The surface covered by the starting nanobody ran across the helices of tubulin-specific chaperone A from Schizosaccharomyces pombe and onto the loop at its C-terminal tail. All effects on binding were estimated from computed structures, and none was tested by experiment.

Target sequence: MSNTVRSLVIKTNVVKRIIKDVELAHIDINEAEKRVQSKIDNGEDSAEIEHQKFVLKKHLEALPDALVRLRNATNDLESISSDSAYEGTPELEQANEYLEKAKEVIEKEQTNFPTNGYH

Starting nanobody (VHH): EVQLVESGGGLVKPGGSLRLSCAASGFTPNLIAMAWFRQAPGKEREFVSAIILDVLTRYVDSVKGRFTISRDNAKNSLYLQMNSLRAEDTAVYYCAANKSVGIAAGAMKYWGQGTLVTVSS

Predicted starting complex, target first:
Amino acid sequence: MSNTVRSLVIKTNVVKRIIKDVELAHIDINEAEKRVQSKIDNGEDSAEIEHQKFVLKKHLEALPDALVRLRNATNDLESISSDSAYEGTPELEQANEYLEKAKEVIEKEQTNFPTNGYH
Amino acid sequence: EVQLVESGGGLVKPGGSLRLSCAASGFTPNLIAMAWFRQAPGKEREFVSAIILDVLTRYVDSVKGRFTISRDNAKNSLYLQMNSLRAEDTAVYYCAANKSVGIAAGAMKYWGQGTLVTVSS
């Protein structure tokens, strides 16, 4: 592997991107929930309501996939960040920042969905 | 208004099975998440299992593989099949429901009155 900080930066950016994907998944879920409620409240036809529930289901399913990717990327980043060659670099400091953020995201998701029933 | 009524609790020996039911009445089409919680004497209420849109299920680790949650939209009912029961499963079991995907106790909008499950020799 490179003896530069390039690998560390790449893996940090992967973690950063997946954290964003989790945030966007929550936004999509919230909007889909509101659309389901709105359609029910407006008395829309059952086929339309079931379609919007299907959309909500697809957004819900995206969250476990993103969390698996986040866990894997976090483990990968943590593994390489222990190399003493990176000590004192701003790149290691950023990697540690995103490791901490990723662990907070994973913990928050366990609280909101307090089981390991995802596959 | 939504009301939840549990049934199916009782006394059972260790290793036995029970099936809990929760009948939902009132305006139920917007109940997105439904769940079972339990509270043993002297302990805080704990999450047991949840189902979101009758397809996405969650379980606390201590019941995974032994309990199965299901939902029947036609009957507006939630079920918990409890197998291989242990003394530590003794608790009052509560049905809960939410209009959103949140399954934490604080997110639940509606609660039943509970049904007692006792697992004892």

Residues were numbered sequentially along each chain, without an antibody numbering scheme. The starting design served as the first baseline, and a mutant's swaps were carried forward only if it ranked higher.

Note on Arg58 to Tyr, in the binder's CDR2: predicted binding stayed about level. Arginine had rested against target Thr115 and Tyr118, while tyrosine lay against Gly117 and Tyr118. Elsewhere, binder Asp54 gained a salt bridge to target Lys53 but also approached the like-charged Glu50, so gains and losses may have cancelled.

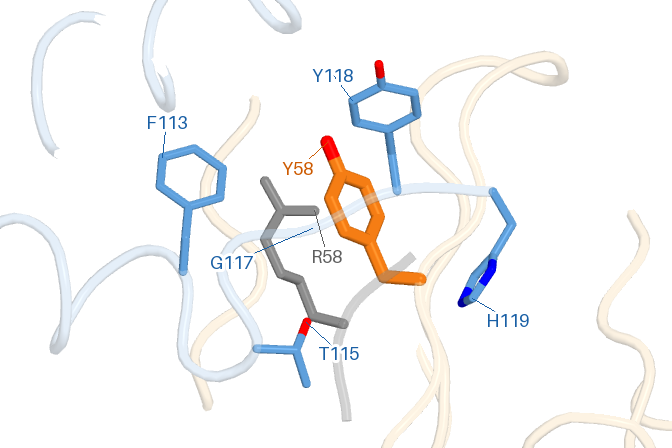
Arg58 to Tyr, with the old side chain in gray, the new one in orange, and target residues including Thr115, Gly117 and Tyr118 in blue. Throughout, dashed lines are the polar contacts of just the one model drawn; the description keeps to bonds found in a majority of the models.

The Tyr59 to Thr mutant, also in CDR2, was predicted to bind about as strongly as the baseline. Position 59 lost its backbone hydrogen bond to target Thr115. The pose shifted, however, and the backbones of binder Thr57 and Arg58 bonded to that threonine instead, plausibly making up the difference.

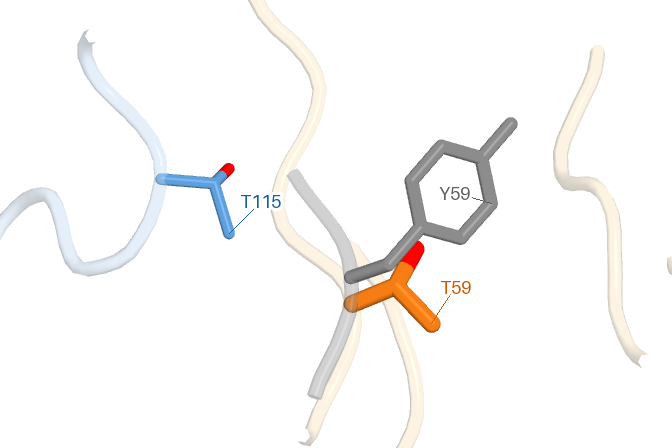
Tyr59 to Thr, shown with target Thr115.

Ile103 to Trp in the binder's CDR3 left modelled binding essentially as it was. Like isoleucine, tryptophan packed against target Phe113 and Pro114, and it added packing on Asn112 and a hydrogen bond to that residue's backbone. The larger ring was accommodated with a shift in pose, and the contacts did not explain why it brought no benefit.

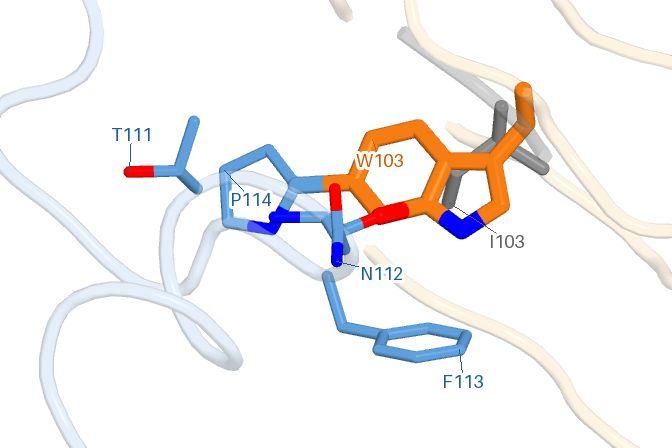
Ile103 to Trp, beside target Asn112, Phe113 and Pro114.

With Tyr59 to Gln and Ile103 to Lys together, the binder's predicted grip was looser than before. No reliable pose emerged, so new contacts could not be assigned. A charged lysine might suit the nonpolar target Phe113 and Pro114 less well than isoleucine had, but neither swap was tested alone.

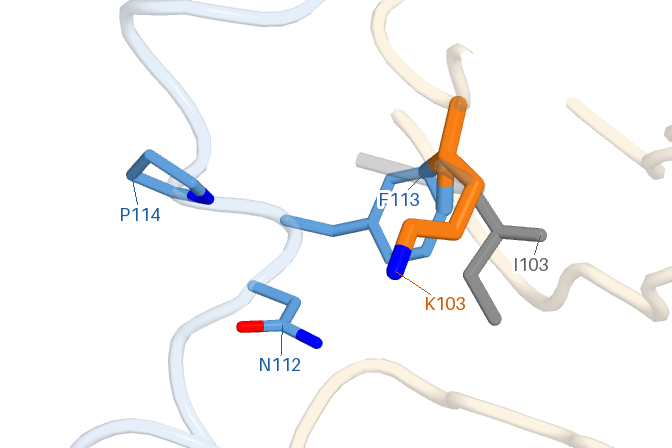
Ile103 to Lys, shown with target Asn112, Phe113 and Pro114.

The Tyr59 to Ser mutant's computed binding paralleled the baseline. Serine made no lasting contact, and binder Val101 lost its backbone hydrogen bond to target Glu33. In the shifted pose, binder Phe47 reached target Phe113, while binder Ile52 and Leu56 met target Tyr118, perhaps in compensation. The ring at position 59 again appeared dispensable.

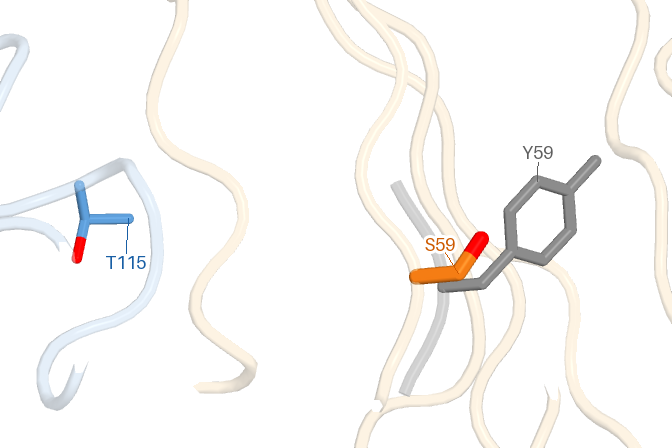
Tyr59 to Ser, shown with target Thr115.

Note on Ile32 to Val in CDR1, paired with Arg58 to Ser: predicted binding went down. The mutant could not be placed on the target with confidence. Binder Ile32 had only grazed the helices, whereas Arg58 had packed against target Thr115 and Tyr118. Serine may have been too short to cover that patch, although the pairing left the cause open.

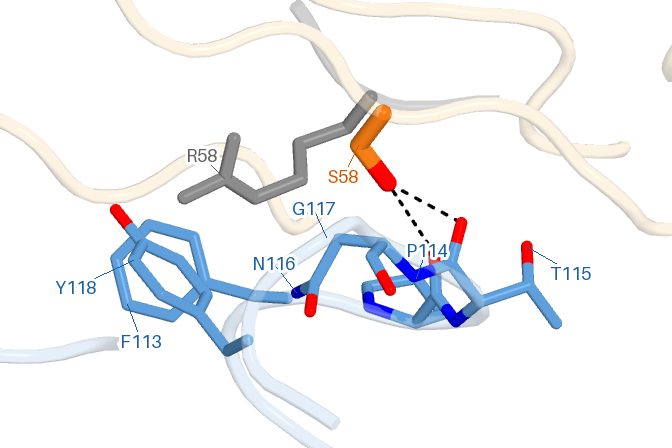
Arg58 to Ser, with the target's tail from Phe113 through Tyr118.

The mutant combining Ile52 to Tyr with Tyr59 to Ser, both in CDR2, was expected to bind about as strongly as the baseline. Position 52 traded target Phe113 for Leu60 as the pose moved, and Ser59 merely brushed target Phe113. Since the serine swap alone had also been neutral, the tyrosine seemed to exchange one hydrophobic contact for another of similar worth.

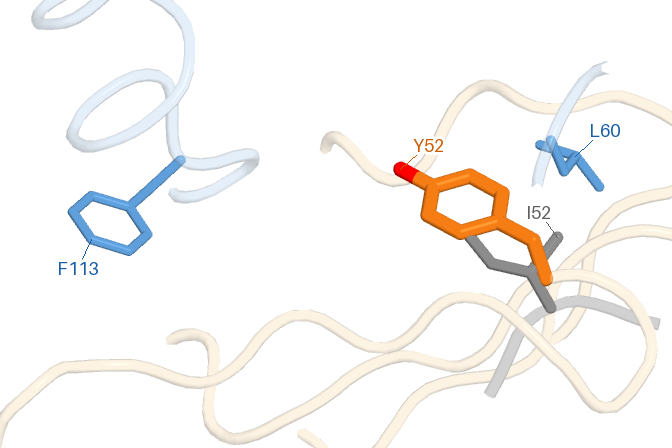
Ile52 to Tyr, shown with target Leu60 and Phe113.

Phe27 to Ile in the binder's CDR1 probably weakened predicted binding. Phenylalanine had leaned on target Ile40, and the mutant gave no dependable pose. A smaller, branched side chain might have reached Ile40 less well or supported the loop differently, but both explanations were tentative.

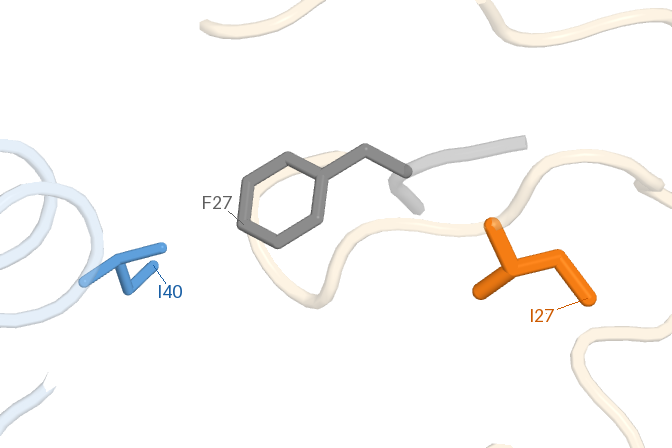
Phe27 to Ile, shown with target Ile40.

With Ile32 to Asn and Val101 to Met, the binder's modelled grip was looser than before. Val101 in CDR3 had sat against target Ile29, Glu33 and Leu60, its backbone hydrogen-bonded to Glu33, and the mutant's placement was too uncertain for comparison. Methionine could have crowded that site, or polar asparagine could have unsettled CDR1.

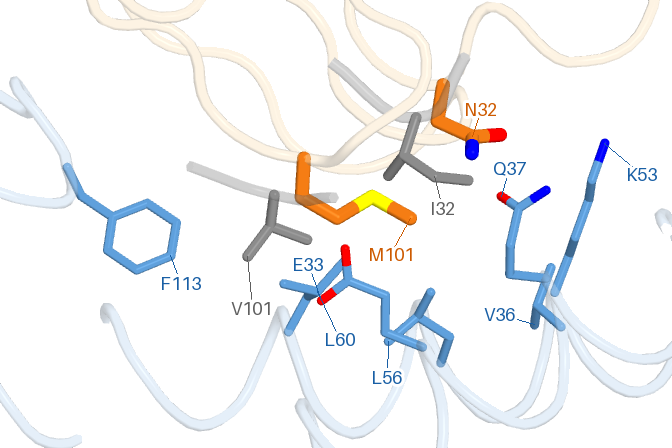
Val101 to Met and Ile32 to Asn, with target residues including Glu33, Val36, Gln37, Leu56 and Leu60.

The Arg58 to Phe mutant outperformed the baseline in predicted binding. Phenylalanine kept the packing on target Tyr118, gave up Thr115, and added Phe113 and Gly117. A nonpolar ring plausibly suited the tail's two aromatic residues. Tyrosine here had neither gained the Phe113 packing nor helped, which suggested that its hydroxyl altered how the ring settled. This mutant became the baseline.

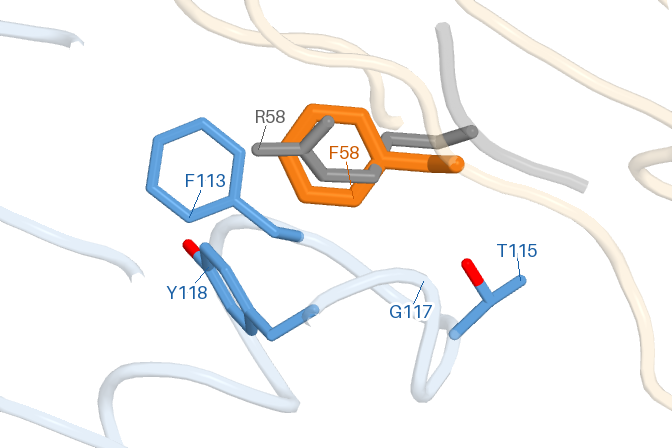
Arg58 to Phe, among target Phe113, Thr115, Gly117 and Tyr118.

Note on Leu56 to Ala with Tyr59 to Ile, both in CDR2: computed binding stayed roughly put. In the new baseline, binder Leu56 had packed against target Pro64 and Tyr118, whereas alanine only skimmed Lys57 and Leu60. Position 59 touched the tail lightly before and after. The pose shifted, and a new salt bridge from binder Asp54 to target Lys53 may have offset some lost packing, though Asp54 also neared target Glu50.

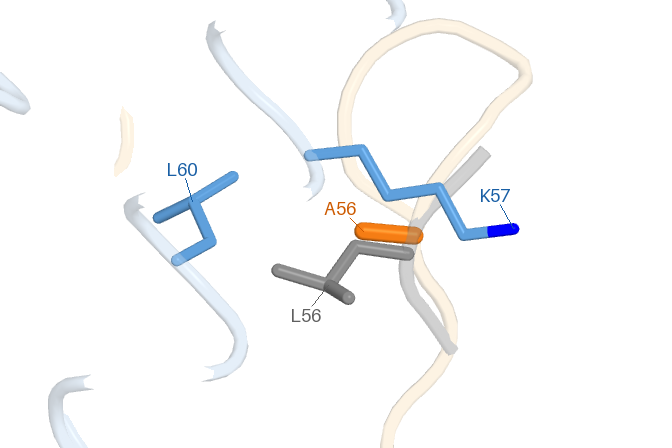
Leu56 to Ala, with the old binder laid onto the new pose beside target Lys57 and Leu60.

The mutant carrying Pro29 to Lys in CDR1 and Asp54 to Gly in CDR2 was predicted to bind more strongly. Both positions lost interactions: the backbone hydrogen bond from Pro29 to target Lys53, and the salt bridge from Asp54 to target Lys57. Lys29 scarcely reached target Ile40, and Gly54 had no stable partner. Binder Asn30, however, gained hydrogen bonds and packing with target Gln37, so the benefit may have come from letting the loops resettle. Neither swap could be credited alone, and both entered the baseline alongside Phe58.

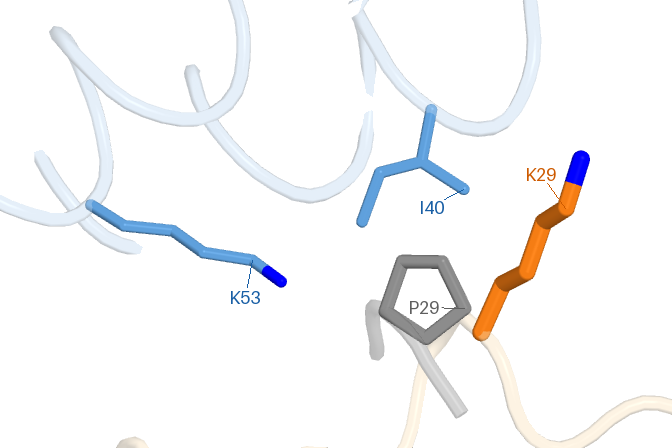
Pro29 to Lys, shown with target Ile40 and Lys53.

Ile103 to Val in the binder weakened modelled binding. Isoleucine had packed against target Phe113 and Pro114 and shared a backbone-to-backbone hydrogen bond with Asn112. Valine, one carbon smaller, retained only Phe113, and binder Asn30 also lost hydrogen bonds to target Gln37 and Asp41. Given the earlier tolerance of tryptophan, this position seemed to need enough nonpolar reach to cover Pro114 as well.

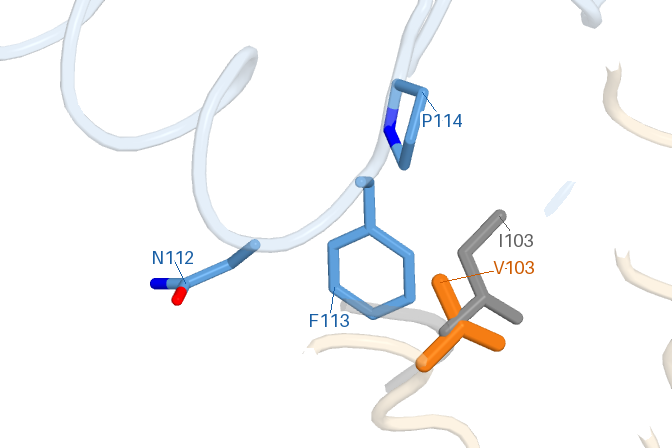
Ile103 to Val, beside target Asn112, Phe113 and Pro114.

With Gly102 to Tyr in CDR3, the binder's predicted grip was tighter than before. Glycine had hardly touched target Asn112. Tyrosine packed against Asn112 and Phe113 in the tail and hydrogen-bonded to the target's Asn30 on a helix. Binder Phe58 also regained contact with target Gly117, while binder Ala104 lost its packing on Asn112. A ring with a polar tip apparently suited a spot where it could bridge helix and tail, and the swap was kept.

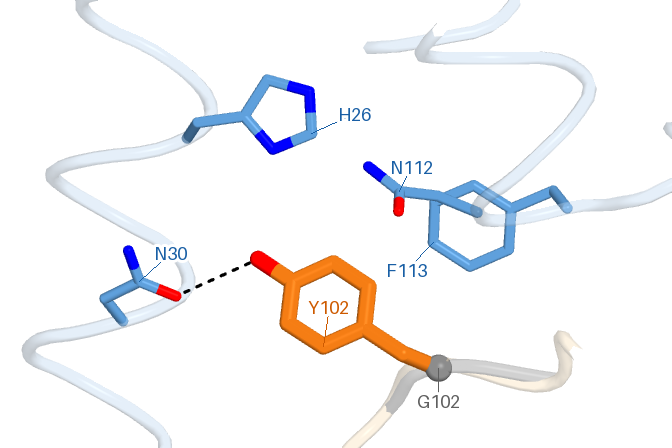
Gly102 to Tyr, among target His26, Asn30, Asn112 and Phe113.

The best design therefore carried Pro29 to Lys, Asp54 to Gly, Arg58 to Phe and Gly102 to Tyr. Its predicted binding was far better than that of the start, and its interface was modelled with moderate confidence.

Final nanobody: EVQLVESGGGLVKPGGSLRLSCAASGFTKNLIAMAWFRQAPGKEREFVSAIILGVLTFYVDSVKGRFTISRDNAKNSLYLQMNSLRAEDTAVYYCAANKSVYIAAGAMKYWGQGTLVTVSS

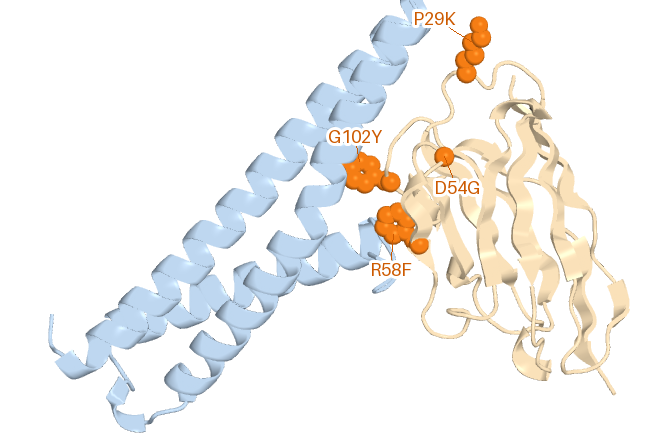
The whole final complex, with the target in pale blue, the binder in pale orange, and side chains that differ from the start as orange spheres.

Overall, the predictions favored a binder that covered the target's tail, especially Phe113, with sizeable nonpolar or aromatic side chains. That meant phenylalanine at binder position 58, tyrosine at 102 to link tail and helix, and isoleucine at 103, with framework Phe47 against target Pro114 and Thr115. On the helices, they favored aliphatic packing by binder Leu53, Val55, Leu56 and Val101 around target Leu56, Lys57 and Leu60. Polar anchors came from binder Asn30 to target Gln37 and Asp41, and from the backbones of binder Lys99 and Val101 to target Gln37 and Glu33, respectively. Binder Lys29 and Gly54 were favored as a pair, while position 59 accepted several side chains.

The predictions argued against shortening binder Ile103 and, less firmly, against isoleucine at 27. Lysine at 103, serine at 58, methionine at 101 and changes at 32 also warranted caution, though each was tried only in a double swap.